Engineer: The target is a bacterial FeoA domain protein, with this sequence: MKLTDSTADMQGRILSVGGDDHFMNRITSIGITEGTAFQTVRNDRKMPVLIYLRETLISLNRADAERIEVEAV

The starting binder is a 124-residue nanobody: QVQLVESGGGLVQAGGSLRLSCAASGFTVSTNTMGWYRQAPGKQRELVAAILSDGGTHYGDSVKGRFTISRGNAKNTVYLQMNSLSVEDTAVYYCARHSWLPGNPTVYRARTYWGQGTQVTVSS

Modelled complex:
Amino acid sequence: MKLTDSTADMQGRILSVGGDDHFMNRITSIGITEGTAFQTVRNDRKMPVLIYLRETLISLNRADAERIEVEAV
Amino acid sequence: QVQLVESGGGLVQAGGSLRLSCAASGFTVSTNTMGWYRQAPGKQRELVAAILSDGGTHYGDSVKGRFTISRGNAKNTVYLQMNSLSVEDTAVYYCARHSWLPGNPTVYRARTYWGQGTQVTVSS
Repeated sequence: MKLTDSTADMQGRILSVGGDDHFMNRITSIGITEGTAFQTVRNDRKMPVLIYLRETLISLNRADAERIEVEAV
Repeated sequence: QVQLVESGGGLVQAGGSLRLSCAASGFTVSTNTMGWYRQAPGKQRELVAAILSDGGTHYGDSVKGRFTISRGNAKNTVYLQMNSLSVEDTAVYYCARHSWLPGNPTVYRARTYWGQGTQVTVSS
């Protein structure tokens, strides 16, 4: 599923990150990598997706969140 | 200087209640995302509850329905009301501030400021 398909409080794991090299470098630098555990804190359609990952909060605009494949754990 | 001072922890019997407080200075709690986290021995620190700047709240599945996060804007303080406590709630509880730089246009990692923690011990 895409990260934008997740629901608030969902525990998940990153499966893959799509996009060009610039996007991949940016996403990896903030700690979003394959196998990383996360929790969705907020996912309202008009707002950035807010996740808890590697002991911090990360705010992702919806276009970027659409490029991230996840699975529920 | 940003400071977060937790209080209200202690020893409580299972089924009991506690109210944690997090007094903040150096910033305004109502314009920040504030969180309560906990770390039990041998476990990773986990998000317990968050209150967003717009007042929206979120809870971890294990505490939903039992815990309530709130804030007192006049006192610049964040609270965690914990009801129906069980031994599994025993942990150090941390208050946290999540701050984003203004004008960041894309993916944005918060800078997180942690309190020192307050111990909650639930006896059976």

Which site are we looking at?

Analyst: A strand surface that includes target residues Q39 to R42, L50, Y52 and T56 to L60, along with loop residue N61 and helical R26, I30 and D64. Numbering is sequential along each chain, not an antibody scheme. Every structure and binding effect here is computed rather than measured.

Engineer: True or false: relative to the start, W100F+G103I in CDR3 would favor binding.

Analyst: True, as predicted, and this becomes the running best. The start has no reliable placement on the target, whereas now binder F100 rests against target L50 and L57, and binder I103 against target I30. Both are hydrophobic matches, but this step cannot divide the credit.

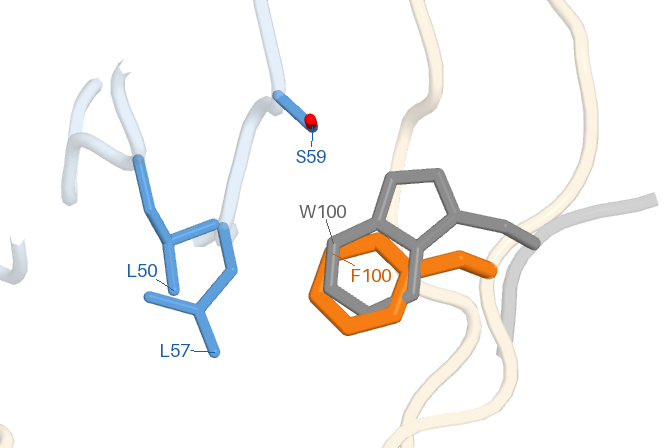
W100F near target L50, L57 and S59, with the old side chain gray, the new one orange and target residues blue. Only one of the repeated predictions is pictured each time, with dashes for its possible hydrogen bonds; the discussion ignores those that don't recur across predictions.

Engineer: Is the V107Y variant a tighter or a looser binder?

Analyst: Much looser, by prediction. In CDR3, V107 contacts target I30 and L60; with tyrosine, the model finds no dependable pose. The ring is probably too large for that space.

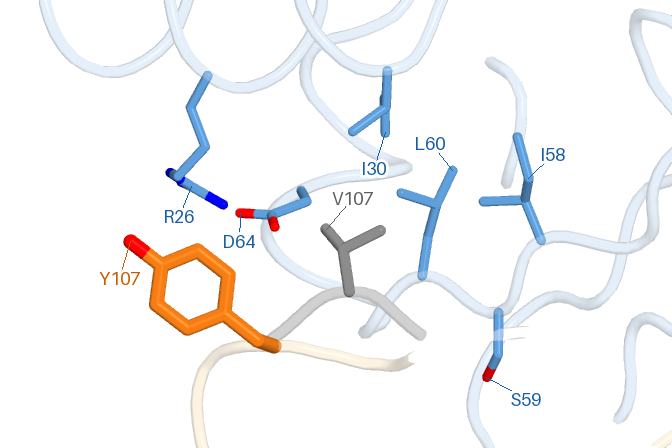
V107Y laid onto the earlier design's pose, near target I30, L60 and D64.

Engineer: Is the T106L variant a stronger binder?

Analyst: No, it is predicted to be far weaker. Binder T106, also in CDR3, hydrogen-bonds to target R26 and D64 and pairs its backbone with that of target N61. Leucine lacks the hydroxyl, which may be why the binder's placement becomes uncertain.

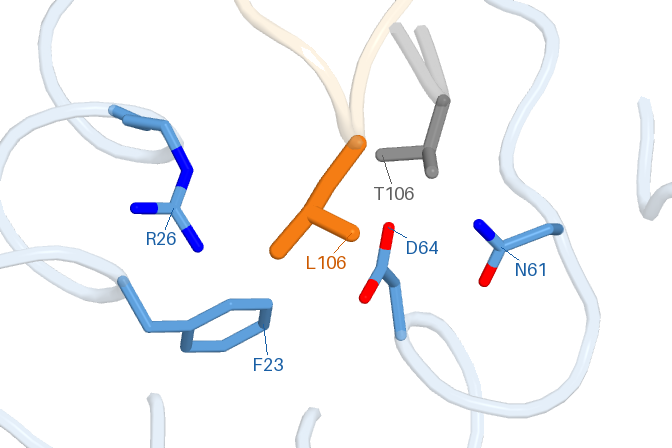
T106L beside target R26, N61 and D64.

Engineer: Label Y108D as gain, loss or neutral for binding.

Analyst: A large predicted loss, with no trustworthy pose. Binder Y108 makes a backbone hydrogen bond with target S59. Aspartate has the same backbone groups but favors strands less, so it might unsettle this stretch of CDR3.

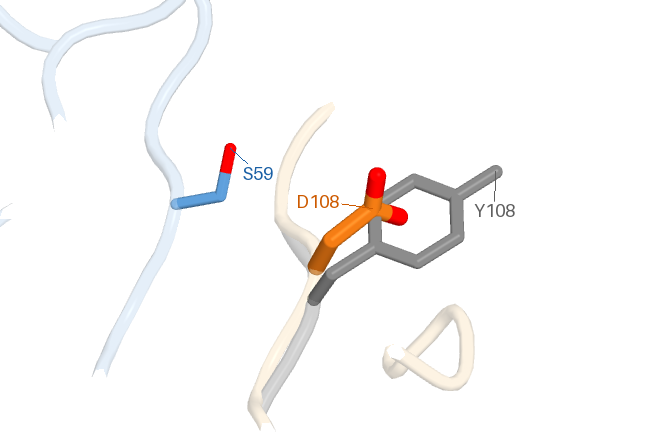
Y108D beside target S59.

Engineer: In which direction does R109N push binding?

Analyst: Downward, in the model. R109 of CDR3 lies against target T56, and with asparagine the complex is no longer well defined. The shorter side chain may be unable to keep that contact.

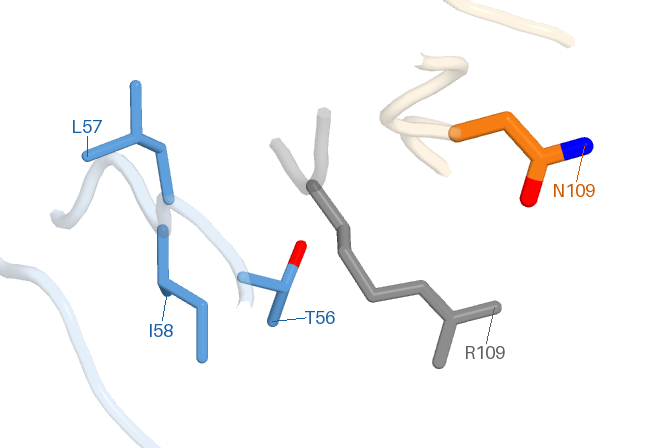
R109N laid onto the earlier design's pose, near target T56, L57 and I58.

Engineer: True or false: Y108H would favor binding.

Analyst: False; it is expected to disfavor binding strongly. The pose becomes doubtful, along with the backbone bond to target S59. A ring alone appears insufficient, and histidine, like aspartate, may be too polar here.

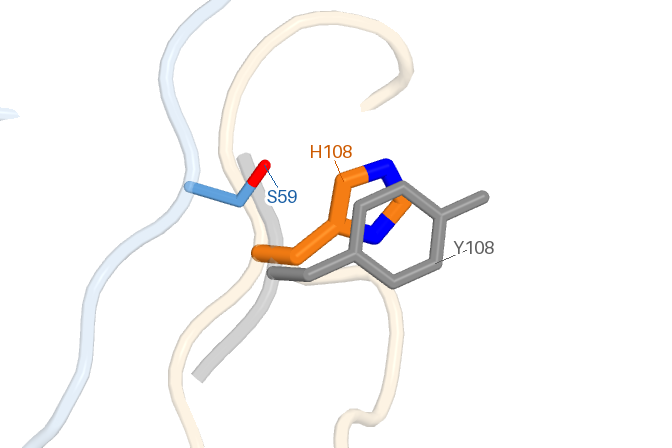
Y108H beside target S59.

Engineer: Does I103T make a tighter or a looser binder?

Analyst: A much looser one, by computation. Binder I103 contacts target I30, while the smaller, more polar threonine leaves no convincing pose. This suggests that the isoleucine from the opening pair matters in its own right.

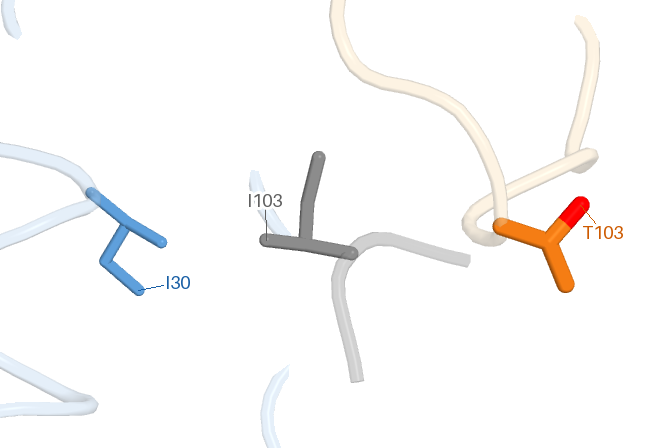
I103T laid onto the earlier design's pose, beside target I30.

Engineer: Is the D54K variant, changed in CDR2, a stronger binder?

Analyst: No, far weaker in the prediction. Binder D54 forms a salt bridge with target R42, though it also sits near the like charge of target D44. With lysine there is no reliable pose, plausibly because attraction to R42 turns into repulsion.

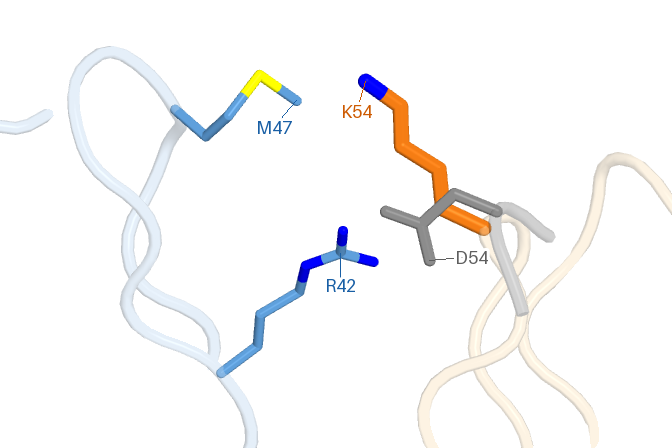
D54K near target R42 and M47.

Engineer: Gain, loss or neutral for H58F?

Analyst: A predicted loss. H58 in CDR2 hydrogen-bonds to target D9 and Q39 and sits against both, as well as target V41. Phenylalanine keeps the packing but loses those bonds, which is the likely cost. Elsewhere, binder L52 parts from target L50, binder K64 from target D9, and binder T106 from target R26.

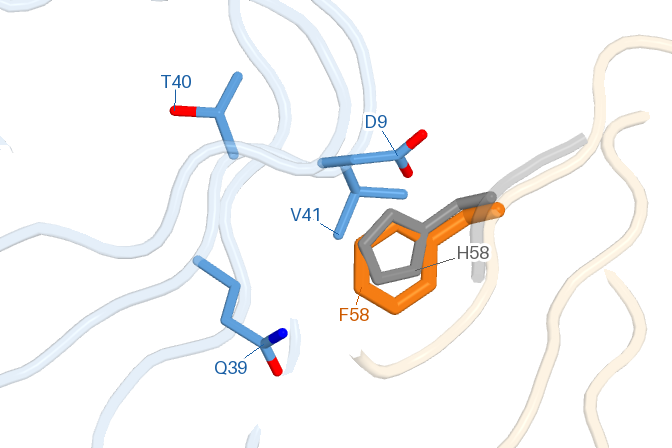
H58F among target D9, Q39, T40 and V41.

Engineer: Which way does V107I push binding?

Analyst: Upward, as modelled, and it joins the running best. Isoleucine keeps valine's contacts with target I30 and L60, perhaps filling the space better without tyrosine's bulk. The gain comes even though binder L52 loses target L50 and binder T106 loses its bond to target R26.

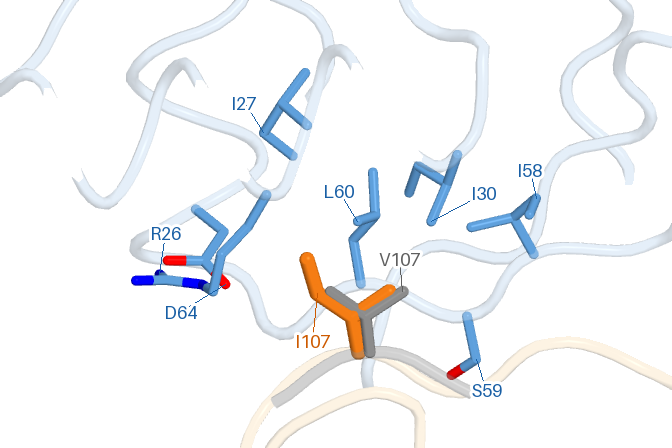
V107I near target I27, I30, I58 and L60.

Engineer: True or false: relative to the running best, S99E would favor binding.

Analyst: True in the prediction, so it is carried forward. Neither serine nor glutamate at this CDR3 position touches the target consistently, so the contacts do not explain the gain.

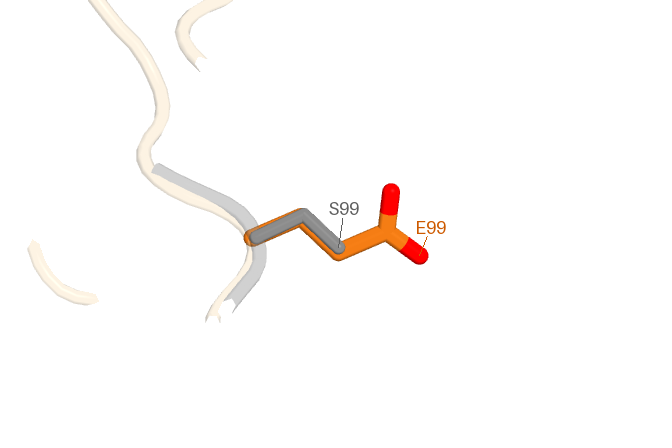
S99E, with no target residue close enough to be drawn.

Engineer: Is the T106Y variant tighter or looser?

Analyst: Looser, by prediction. Tyrosine retains the backbone bond and packing with target N61 but gives up the hydrogen bond to target D64. Its hydroxyl probably sits too far out to replace threonine's. Binder D54 is no longer close to target D44, but any relief from repulsion seems not to compensate.

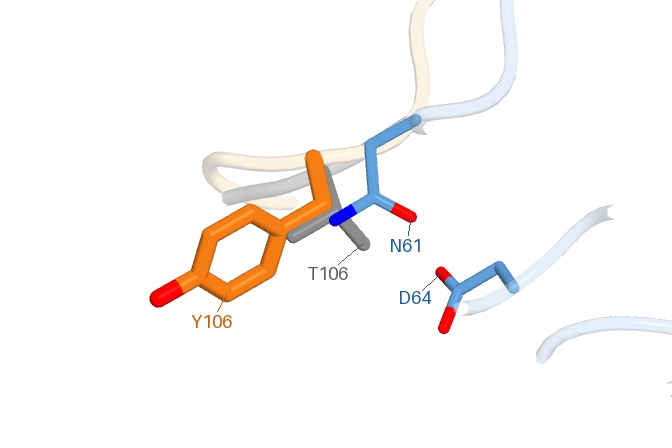
T106Y beside target N61 and D64.

Engineer: Does N104S make a stronger binder?

Analyst: Yes, it is predicted to be stronger, and it enters the running best. N104 in CDR3 only grazes target R26, whereas serine settles against it, perhaps because a smaller side chain lets the loop approach. Binder L52 also regains target L50, while binder I107 loses target I30.

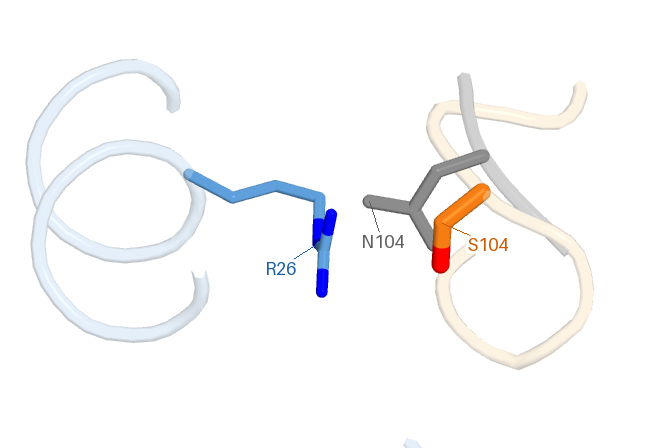
N104S beside target R26.

Engineer: Label D54E+Y108L as gain, loss or neutral.

Analyst: Neutral in the model, so neither substitution is kept. Binder E54 preserves the salt bridge to target R42 and adds contact with target M47. Binder L108 keeps the backbone bond to target S59 and also leans on it, while binder L52 loses target L50. Both substitutions look tolerable, though opposing effects could be cancelling.

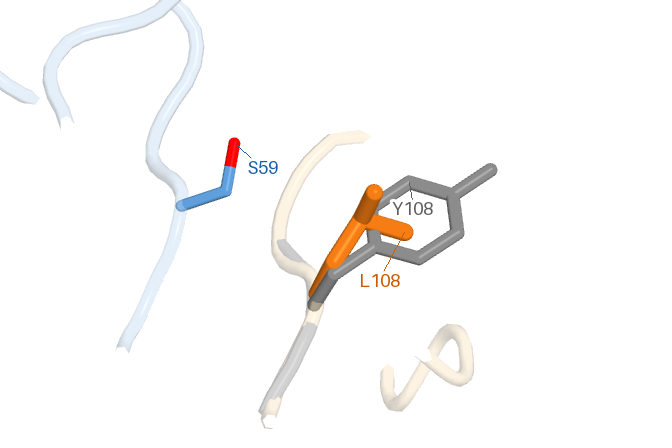
Y108L beside target S59.

Engineer: In which direction does H58W push binding?

Analyst: Nowhere much; predicted binding stays about level, and the binder keeps H58. Tryptophan lies against target Q39 and V41, trading histidine's hydrogen bonds for one to the backbone of target T40. Phenylalanine cannot make that bond, which may explain their different outcomes. Binder R109 also shifts from target T56 to I30, and binder D61 leaves target Q11.

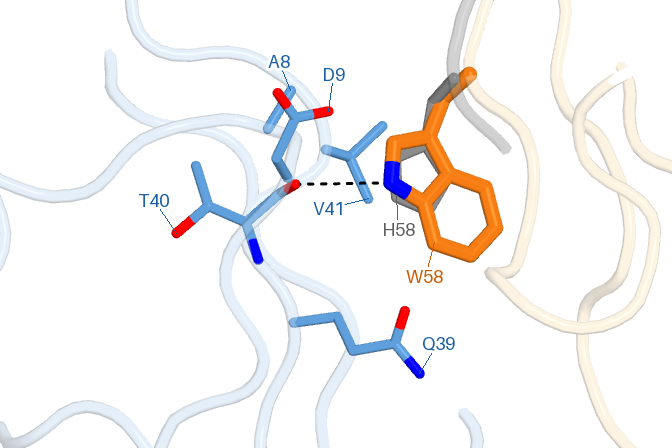
H58W among target D9, Q39, T40 and V41.

Engineer: True or false: T106H would favor binding.

Analyst: False; it is predicted to disfavor binding. Histidine keeps the contacts with target N61 and adds a hydrogen bond there, but loses the one to target D64. Together with leucine and tyrosine, this suggests that the position needs threonine's compact shape and well-placed hydroxyl.

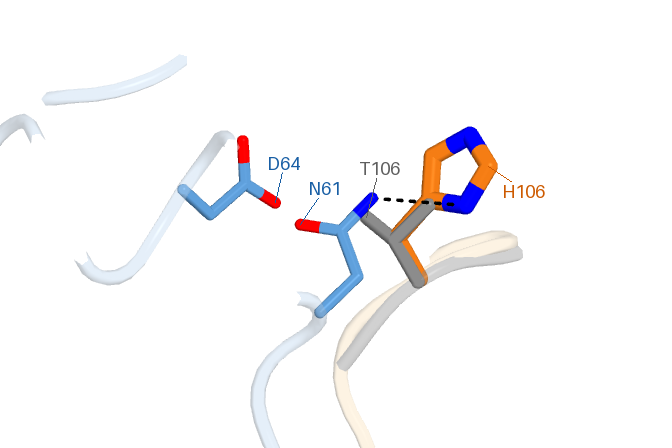
T106H beside target N61 and D64.

Engineer: Is the I107Q variant a tighter or a looser binder?

Analyst: Much looser, as computed. Glutamine still touches target L60 and gains a hydrogen bond to target D64, but binder H58 loses its packing against target Q39, and binder D61 against target Q11. The new bond probably cannot repay the cost of putting an amide in hydrophobic surroundings.

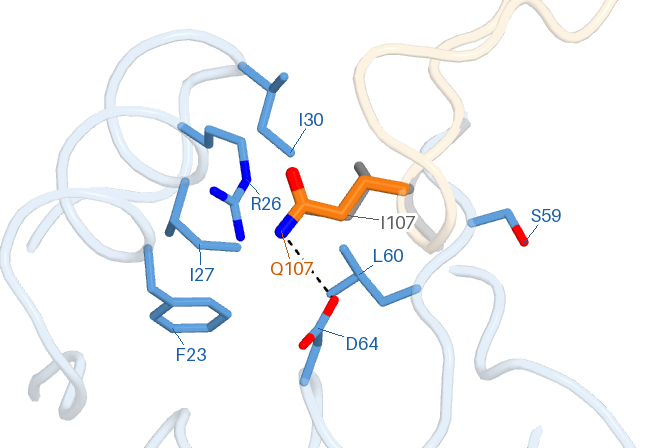
I107Q near target I27, I30, L60 and D64.

Engineer: Which design ranks highest overall?

Analyst: The one carrying S99E+W100F+G103I+N104S+V107I. It is predicted to bind far better than the start, with a confidently modelled interface. Its sequence is: QVQLVESGGGLVQAGGSLRLSCAASGFTVSTNTMGWYRQAPGKQRELVAAILSDGGTHYGDSVKGRFTISRGNAKNTVYLQMNSLSVEDTAVYYCARHEFLPISPTIYRARTYWGQGTQVTVSS

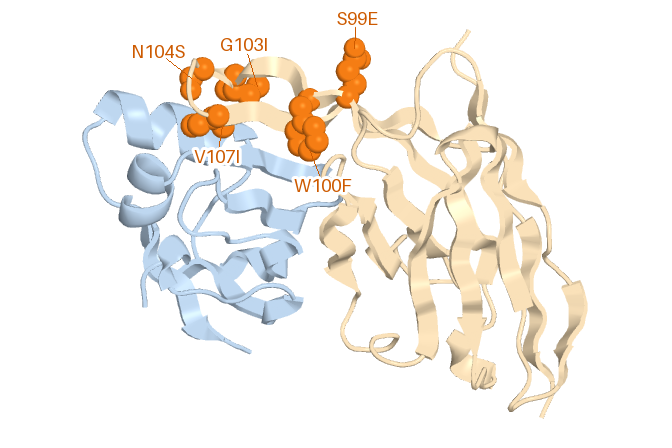
The whole final complex, with the target pale blue, the binder pale orange and side chains that differ from the start as orange spheres.

Engineer: What does this target want from a binder?

Analyst: The predictions favor a CDR3 that runs along the target's strand, with binder T106, Y108 and A110 making backbone bonds to target N61, S59 and L57. Hydrophobic side chains flank that pairing: binder F100 on target L50 and L57, binder I103 on target R26 and I30, and binder I107 on target L60. Small polar residues suit binder positions 104 and 106, with serine against target R26 and threonine bonded to target D64. Binder E99 is favored without an evident contact.

In CDR2, they favor an acid at 54 facing target R42 and a ring that can hydrogen-bond at 58. In the framework, Y37 and L47 meet target Y52, and K64 forms a salt bridge with target D9, though no substitution tests these.

On the binder, the predictions argue against a positive charge at 54, phenylalanine at 58, polar residues at 103 or 107, larger residues at 106, tyrosine at 107, aspartate or histidine at 108, and shortening R109 to asparagine.